A helical surface that mixes exposed leucines and isoleucines with many acidic side chains and a few lysines poses a chemical problem: a binder has to cover the greasy parts while paying for every charge it takes out of water. Here that surface belongs to Mediator of RNA polymerase II transcription subunit 11 from Pneumocystis, and the binder is an antibody Fv.

Target sequence: MDKVQSRLKQLNEIEKKISSLLREGGLAIEIIVKKSTTKEDESLLKDAFQSHVEKYMELLEDVSVQLRNQVKALEEDRVPINTIPKLQDFAREKNIENWKKVEMFLKKLQVEQKEL

Starting design: VH: QVQLVQSGAEVKKPGSSVKVSCKASGGSVIFLELSWVRQAPGQGLEWMGWIEPLFGTTNYAQKFQGRVIITADESSNTAYMELNSLKSEDTAVYYCAKVGVGYDSSSGSYTRTGLDIWGQGTMVTVSS VL: DIVLTQTPLSLPVSLGDQASISCRSSQSLQRRYSKARLHWYLQKPGQSPKLLIYKVSNRASGVPDRFSGSGSGTDFTLKISRVEAEDLGVYFCSQDTVFSTQTFGAGTKLELK

Here is the predicted structure of the unmutated complex.
């Protein structure tokens, strides 16, 4: 229980950092579309763009490291390994079933088109 | 080059507020990342918060959260720091300073620096 | 908050001496793909602080090459190869890691013996 609550808190902090990461990326893009009237302001806009890109890259690095750590922690605390192949088999079977439904739907459309 | 010129010294009573100005020249204030840093007499430097006026983004040190308001006005090309509920321990010189961009020899490209341009400082004295 | 501890707090020197100032952070400032965001400032009496070194080892514009910075992780050093009279004052280290509050060391006063 304490382990689960601590992990949920850590995941929440990662989520907040992803939000900050997306904001920094968005701000860098907004700077690209900004226009300026003087060479001094053009230089300042370029500096601002470099700043936001750098902040974006720093956040990306931190989020990537923390996510990798969470994946490692899940591997150490996860359910027995024998359930993973069963889940993979289930997902594969569902994918095949979905493709069969798509095929049947397309065949019905072909029949309807010929009756017209 | 950007220059930052601050408002003059102020004497305030405990419980009141102060609003220090930081006028930019050599570029528009809206494109600057500005920090406010204070220094009590004989003491070290203390970061209070920053603003990026282009997007209205602010960030305050936890110690000052709820007491400090940092703003910028494009028409006057001026940033402001307002500190409320003043106490005697708020007696200090208050600086505005901007983050710059400079060459990084290790990467061979440009990078954010530290605070490369500072205002002259504004003495705020809080006494009864 | 990341605490920066400077040593010594006072460094008496003679002109021409080599000086060395240490800054230790309470948390690693190490980055995988870039140098730590650790900076050095000089404040002369009655003046605003002045950026000397940014990101560990890059000299700011107009800073003489007698100033050098080094370090990684938690331990950083500013060196002055030959102290001149204009170098006297208080030196501060600072970090402004993007996911943390910016902080300063307490300062090191470089003064004549």
């Amino acid at each position: 229980m304490d382990k689960v609550q601590s992990r949920l808190k850590q995941l929440n902090e990662i989520e907040k950092k992803i939000s900050s990461l997306l904001r920094e990326g968005g701000l860098a893009i907004e700077i690209i579309v900004k226009k300026s009237t003087t060479k001094e302001d053009e230089s300042l806009l370029k500096d601002a763009f470099q700043s936001h890109v750098e902040k974006y890259m720093e956040l990306l690095e931190d989020v990537s490291v923390q996510l990798r750590n969470q994946v490692k922690a899940l591997e150490e605390d996860r359910v027995p390994i024998n359930t993973i192949p069963k889940l993979q088999d289930f997902a594969r079977e569902k994918n095949i079933e979905n493709w069969k439904k798509v095929e049947m739907f397309l065949k019905k459309l072909q029949v309807e088109q010929k009756e017209l | 080059q950007v220059q930052l010129v601050q408002s003059g010294a102020e004497v305030k009573k405990p419980g009141s507020s102060v609003k220090v100005s930081c006028k930019a020249s050599g570029g528009s204030v809206i494109f600057l990342e500005l920090s406010w840093v204070r220094q009590a007499p004989g003491q070290g430097l203390e970061w209070m918060g920053w603003i990026e006026p282009l997007f209205g983004t602010t960030n305050y040190a936890q110690k000052f959260q709820g007491r400090v308001i940092i703003t910028a006005d494009e028409s006057s090309n001026t940033a402001y720091m307002e500190l409320n509920s003043l106490k005697s321990e708020d007696t200090a010189v208050y600086y505005c300073a901007k983050v710059g961009v400079g060459y990084d020899s290790s990467s061979g490209s440009y990078t954010r620096t530290g605070l490369d341009i500072w205002g002259q400082g504004t003495m705020v004295t809080v006494s009864s | 908050d990341i605490v920066l501890t400077q040593t010594p707090l006072s460094l008496p020197v003679s002109l021409g001496d080599q000086a060395s100032i240490s800054c230790r952070s309470s948390q690693s400032l190490q980055r995988r793909y870039s140098k730590a965001r650790l900076h050095w400032y000089l404040q002369k009496p009655g003046q605003s602080p002045k950026l000397l070194i940014y990101k560990v080892s890059n000299r700011a514009s107009g800073v003489p090459d007698r100033f050098s910075g080094s370090g990684s992780g938690t331990d950083f050093t500013l060196k002055i190869s030959r102290v001149e009279a204009e170098d006297l004052g208080v030196y501060f280290c600072s970090q402004d890691t993007v996911f943390s509050t910016q902080t300063f060391g307490a300062g090191t006063k470089l003064e004549l013996k």

All structures and binding changes described here come from computational prediction, and none is a laboratory measurement. Residues are numbered sequentially along each chain, not by an antibody scheme. Antibody residues are marked heavy or light, and unmarked residues belong to the target. Each mutant is compared with the parent, meaning the best design up to that point.

In the starting model, heavy F31 and heavy L32 cover the area around target L44, while heavy F55 lies against L27, E30 and I31. CDR-H3 meets the helix around S51 and E54, and the light chain follows that helix to E58 and E61.

The first mutant, heavy F31R/F55K, puts positive charges in CDR-H1 and CDR-H2, and predicted binding is reduced. Heavy R31 forms a salt bridge with E40 but leaves D41 and L44, while heavy K55 trades E30 and I31 for a salt bridge with E24 and a hydrogen bond to S20. The pose shifts, and heavy S28 loses its hydrogen bonds to D41. The new ion pairs apparently do not repay the lost packing, although neither edit can be blamed alone.

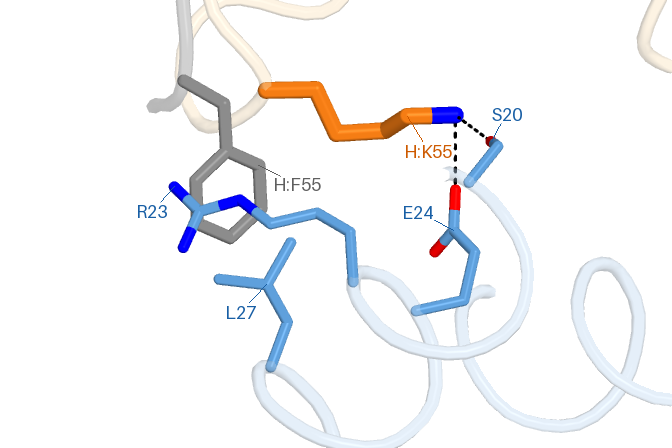
Heavy F55K near target S20, R23, E24 and L27, with the old binder laid onto the new pose, the old side chain gray, the new one orange and target residues blue. These views use one predicted model apiece and draw its polar contacts as dashes; the description keeps to bonds found in a majority of the models.

Heavy F31W enlarges the CDR-H1 ring and leaves predicted binding unchanged. Tryptophan covers D41, L44 and L45 as phenylalanine does and also reaches K34. Elsewhere, light F99 gains contact with D62 and heavy S28 loses a hydrogen bond to D41. There seems to be room for a bigger ring but no net reward, so the starting design remains the parent.

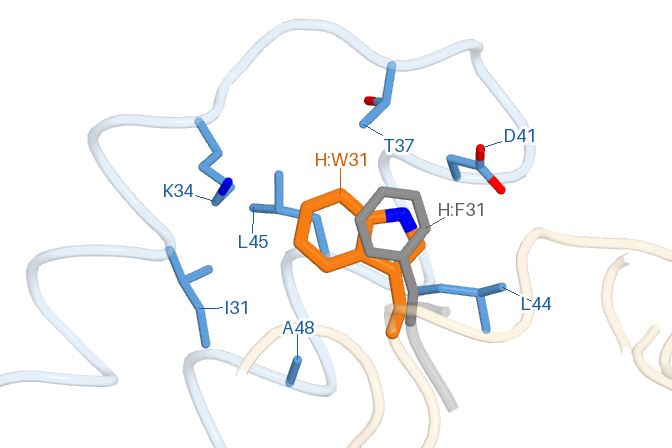
Heavy F31W among target residues including K34, D41, L44 and L45.

With light R32Q/Y33F, in CDR-L1, predicted binding is improved. Both positions still rest against E61, the backbone hydrogen bond from light position 32 survives, and light F99 gains contact with K16. These small differences do not explain the result well. Shedding a charge and a hydroxyl may make the loop cheaper to bury, but the contributions are not separated. Both edits are carried forward.

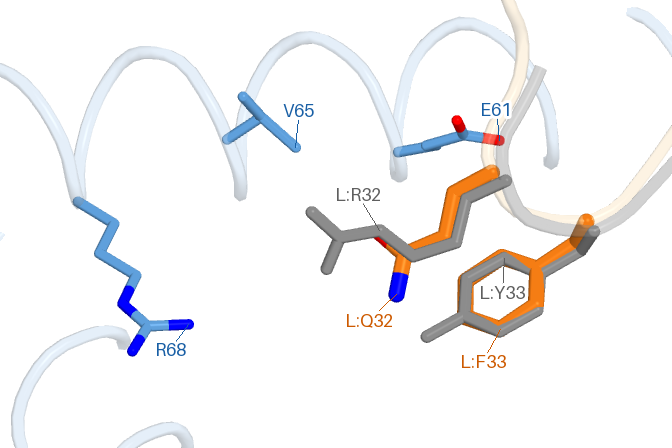
Light R32Q/Y33F beside target E61, V65 and R68.

Predicted binding is unchanged by heavy F31Y, which adds a hydroxyl to the CDR-H1 ring. Tyrosine keeps the contacts with D41, L44 and L45, heavy L54 comes against I31, and heavy S28 again gives up a hydrogen bond to D41. The hydroxyl finds no steady bonding partner, which suggests that the ring does the work. The edit is not kept.

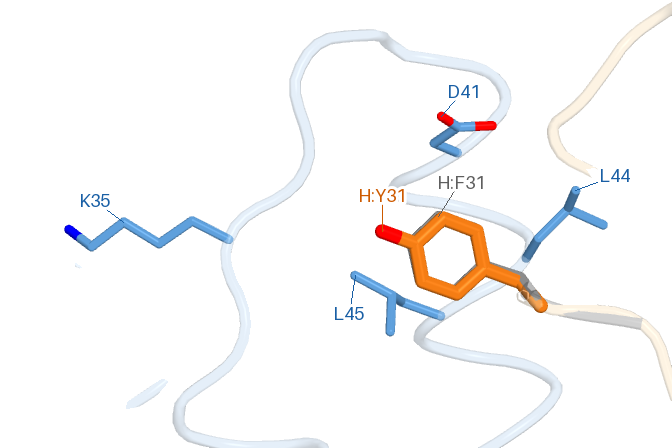
Heavy F31Y with target K35, D41, L44 and L45.

Combining heavy S28R in CDR-H1 with light Q32I in CDR-L1 reduces predicted binding. Heavy S28 hydrogen-bonds to D41, partly through the backbone, and arginine replaces that arrangement with a salt bridge and side-chain packing. Light I32 holds E61 just as the glutamine does. The visible change is therefore on the heavy chain, where a flexible ion pair may be a poor substitute for a short, well-placed hydrogen bond. The parent stays.

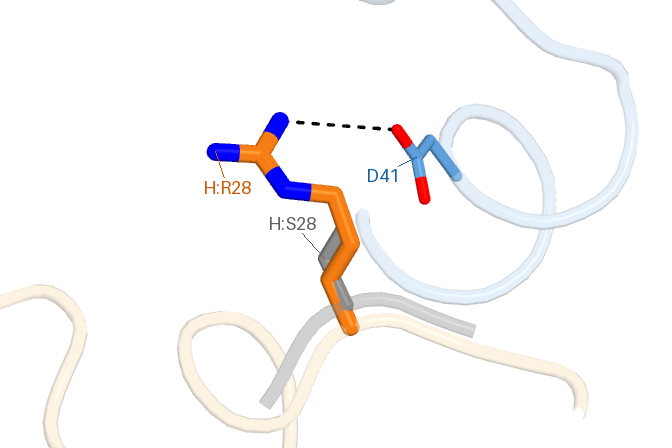
Heavy S28R next to target D41.

Heavy I30V/F31Y alters adjacent CDR-H1 residues, and predicted binding is unchanged. Heavy position 30 has no lasting contact with the target as either isoleucine or valine. The tyrosine behaves as it does alone, covering D41, L44 and L45, so trimming its neighbour appears to matter little. Neither edit is retained.

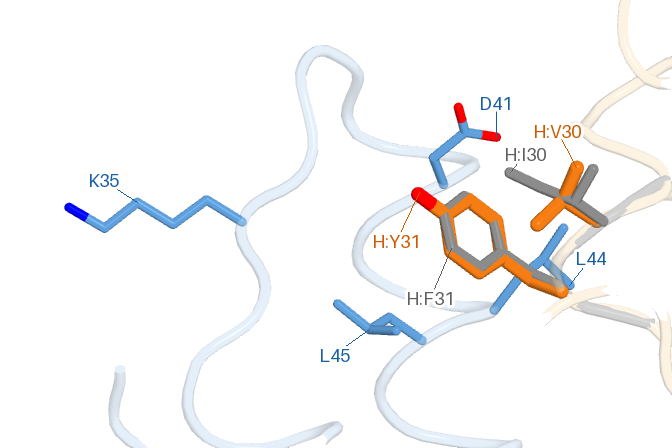
Heavy I30V/F31Y near target K35, D41, L44 and L45, with the old binder laid onto the new pose.

Light Q32I/F99L, spanning CDR-L1 and CDR-L3, improves predicted binding. Light I32 preserves the backbone hydrogen bond and packing with E61. Light F99 spreads over K16, K17, S20 and L59, whereas leucine touches only S20 and L59. A compact aliphatic group may fit this spot between helices better than a ring that extends to the lysines, though the isoleucine could also contribute. This mutant becomes the parent.

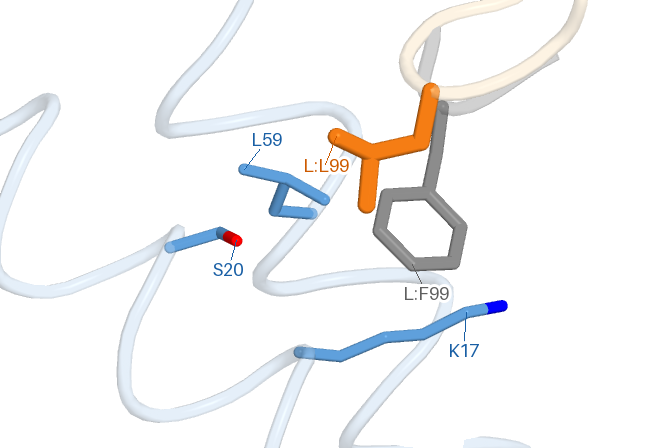
Light F99L near target K17, S20 and L59, with the old binder laid onto the new pose.

When heavy F55H in CDR-H2 is paired with the reversion light L99F, predicted binding is reduced. Histidine stays against L27 and I31 and hydrogen-bonds to E30, but the bonds from heavy E52 to H52 and from heavy T57 to R23 disappear. The restored light F99 touches L59 without S20. Either a more polar ring on the hydrophobic patch or the extra bulk in CDR-L3 could be responsible, and both are dropped.

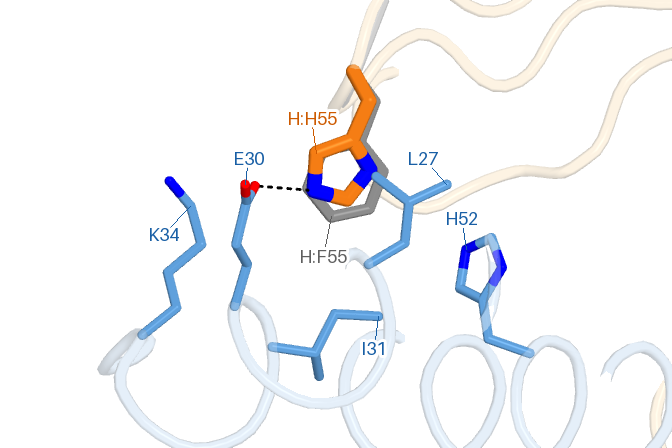
Heavy F55H with target L27, E30, I31, K34 and H52.

Heavy V101N places an amide in CDR-H3, with predicted binding unchanged. Valine lies against D47 and Q50, while asparagine keeps only D47 and makes no new hydrogen bond. Heavy R112 also loses its packing against E54. These contacts seem to carry little weight, and the parent keeps its valine.

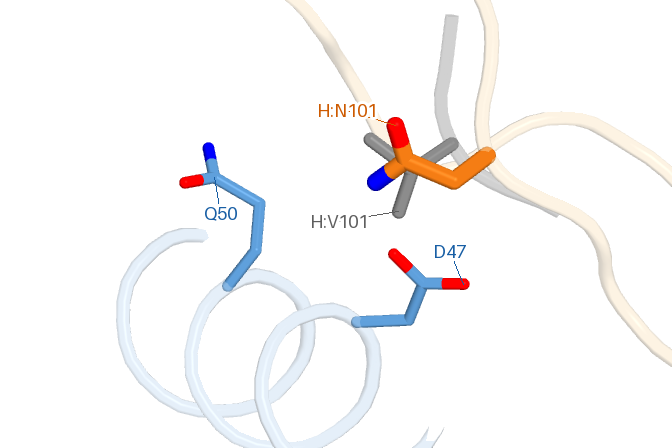
Heavy V101N beside target D47 and Q50.

For heavy L32F, in CDR-H1, predicted binding is reduced. Phenylalanine contacts L44 as leucine does, but the framework residue heavy V2 loses its own contact with L44, and a new contact between heavy L54 and I31 does not compensate. Since the edit stands alone, the loss is its own, plausibly because the larger, rigid ring disturbs the fit around L44. Leucine stays.

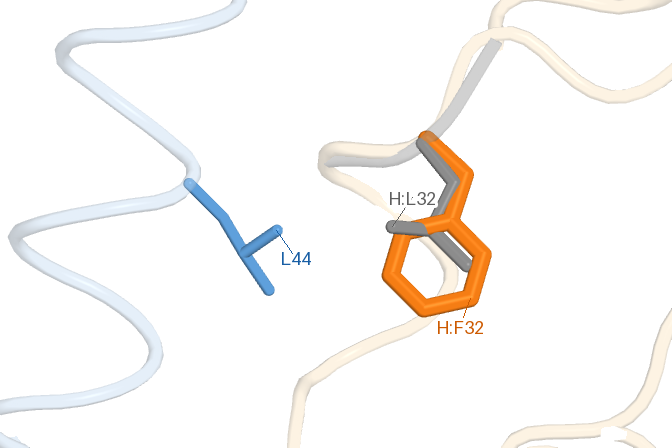
Heavy L32F against target L44.

The CDR-H2 mutant heavy W50D/F55Q exchanges aromatic residues for polar ones and reduces predicted binding. Heavy W50 only grazes K55, and aspartate makes no stable target contact. Glutamine leaves E30 and I31 to lie against R23 and L27 and hydrogen-bond to E24. Heavy E52 loses H52 and pairs with K55, but also comes close to the like-charged E24. Lost hydrophobic cover and a rearranged polar network are both plausible costs, and the parent is retained.

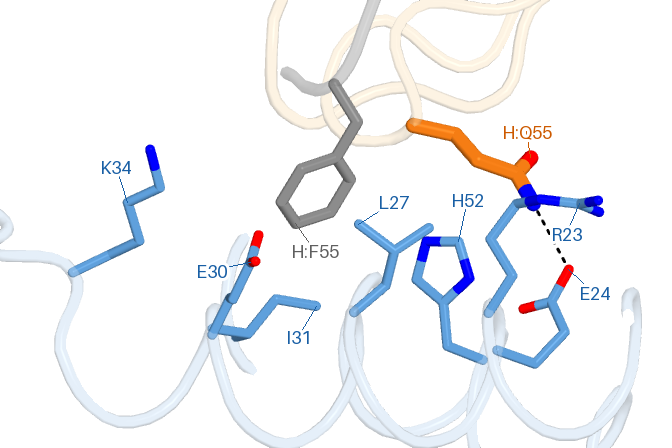
Heavy F55Q among target residues including R23, E24, L27, E30 and I31.

Heavy R112S shortens a CDR-H3 side chain, and predicted binding is improved. Arginine hydrogen-bonds to S51 but holds its positive charge close to target K55. Serine gives up S51, keeps the backbone hydrogen bond to E54 and adds another to the same glutamate. Light R37 now forms salt bridges with E54 and E58, and light K55 regains its starting bridge to E54. The likely gain is relief of repulsion, together with better access to the acids for the light chain. The edit is carried forward.

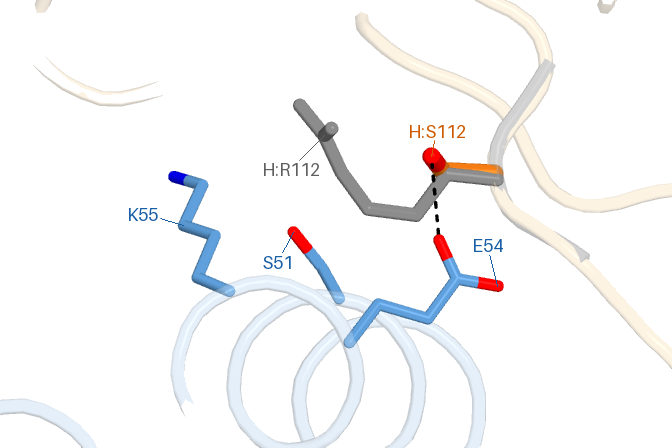
Heavy R112S with target S51, E54 and K55.

With heavy E52D in CDR-H2 and light I32R in CDR-L1, predicted binding is sharply reduced. The shorter aspartate still hydrogen-bonds to H52 but no longer lies against it. Light R32 keeps the E61 contacts while bringing its charge near R68, and light R31 loses a salt bridge to D62. Contacts with D41 and Q50 also thin out. Repulsion and lost reach may both contribute, and neither edit is kept.

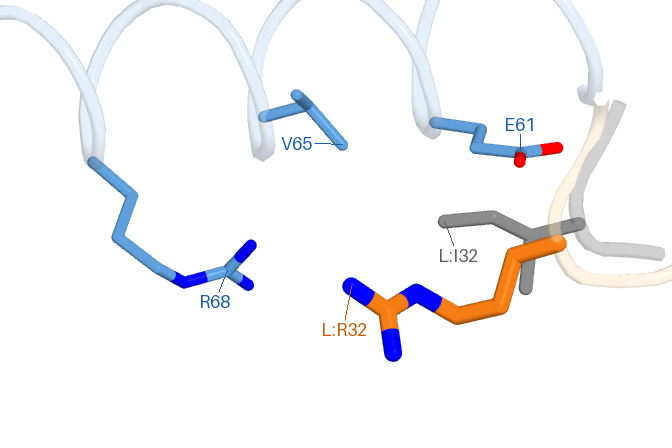
Light I32R near target E61, V65 and R68.

Heavy F31L in CDR-H1, together with light L99F in CDR-L3, greatly reduces predicted binding. Heavy L31 retains the ring's contacts with D41, L44 and L45. Light F99, however, leaves S20 and L59 for D62, while light R31 loses its bridge to D62 and light V98 loses L59. The disruption centres on the light chain, which points toward the phenylalanine without proving it responsible. The parent stands.

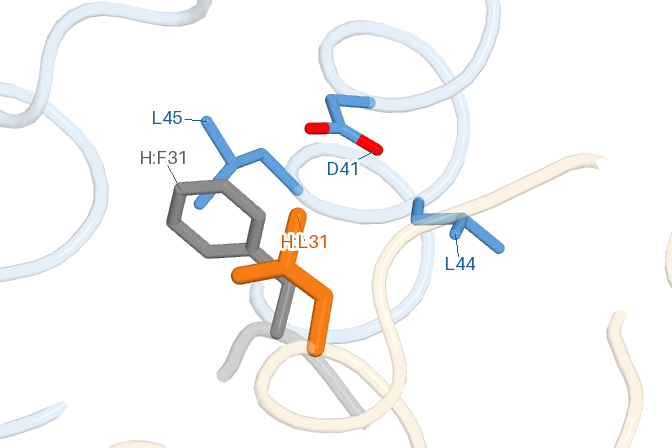
Heavy F31L beside target D41, L44 and L45.

Predicted binding is unchanged for heavy F55V/S112H, which spans CDR-H2 and CDR-H3. Valine keeps L27 and I31 but not E30, and the neighbouring heavy L54 gains I31 and L45, perhaps making up for the missing ring. Histidine keeps only the backbone bond to E54. Light R37 loses its bridge to E54 as light K55 gains one to E58. A smaller hydrophobe and a mostly neutral histidine seem tolerable together, but they are not adopted.

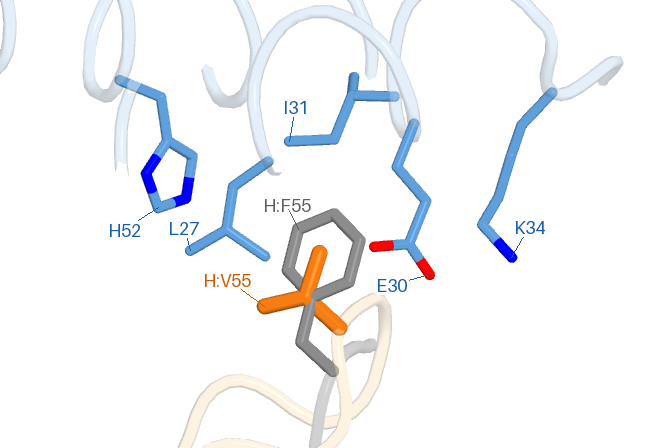
Heavy F55V with target L27, E30, I31, K34 and H52.

Heavy F31L/V101I, in CDR-H1 and CDR-H3, leaves predicted binding unchanged. Leucine again covers D41, L44 and L45, and isoleucine meets D47 and Q50 as valine does. Unless the isoleucine hides a cost, heavy position 31 does not need a ring, which strengthens the case against light L99F in the earlier pairing. The parent is kept.

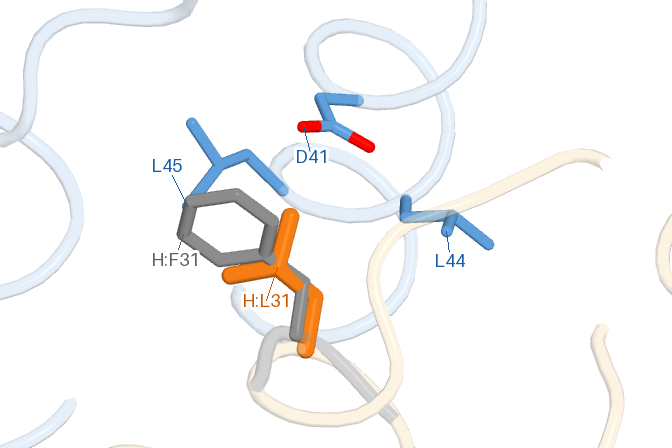
Heavy F31L against target D41, L44 and L45.

In the CDR-H3 mutant heavy V101R/T111S, predicted binding is unchanged. Arginine keeps D47 and Q50, adding a hydrogen bond to Q50 and a salt bridge with E54. Heavy S111 only brushes E54, where threonine makes a hydrogen bond, and the bonds from heavy Y110 to Q50 and from the heavy S112 side chain to E54 are lost. The mutant appears to exchange one set of polar contacts for another, and it is not carried forward.

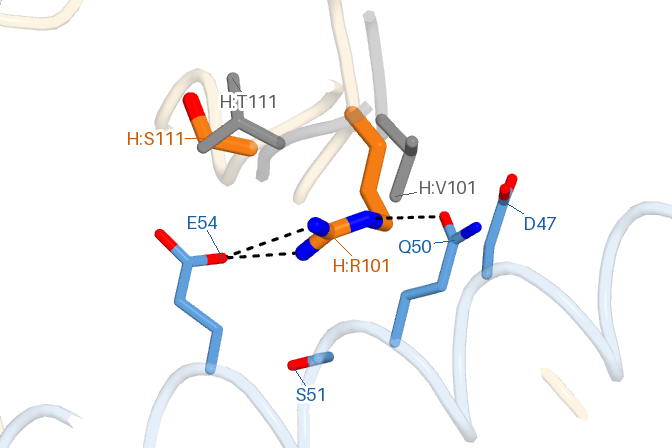
Heavy V101R/T111S near target D47, Q50, S51 and E54.

The best design overall carries heavy R112S and light R32I/Y33F/F99L. Its predicted binding is greatly improved over the start, and its interface is modelled with confidence.

Final design: VH: QVQLVQSGAEVKKPGSSVKVSCKASGGSVIFLELSWVRQAPGQGLEWMGWIEPLFGTTNYAQKFQGRVIITADESSNTAYMELNSLKSEDTAVYYCAKVGVGYDSSSGSYTSTGLDIWGQGTMVTVSS VL: DIVLTQTPLSLPVSLGDQASISCRSSQSLQRIFSKARLHWYLQKPGQSPKLLIYKVSNRASGVPDRFSGSGSGTDFTLKISRVEAEDLGVYFCSQDTVLSTQTFGAGTKLELK

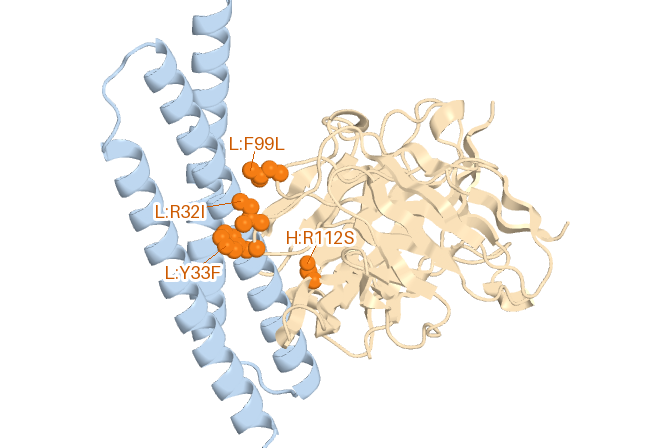
The whole final complex, with the target pale blue, the binder pale orange and the side chains that differ from the start as orange spheres.

The predictions favor nonpolar cover for this target's hydrophobic patches. Over L44 and L45, heavy position 31 accepts phenylalanine, tyrosine, tryptophan and probably leucine, while heavy position 32 prefers leucine to phenylalanine. Over L27 and I31, heavy position 55 suits phenylalanine or, apparently, valine. Every mutant with a polar or charged residue there has reduced predicted binding, although each carries a second edit. On the light chain, the favored combination is light I32 and light F33 against E61, with light V98 and light L99 near L59.

Along the charged helix, the predictions favor a small, neutral hydrogen-bonding residue at heavy position 112, with light R31, light R37 and light K55 supplying positive charge to E54, E58, E61 and D62. Heavy S28 and heavy E52 are worth preserving for their bonds to D41 and H52, whereas heavy position 101 tolerates varied chemistry. The things to avoid are positive charge beside target K55 or R68, phenylalanine at light position 99, and new salt bridges bought at the expense of existing packing or hydrogen bonds.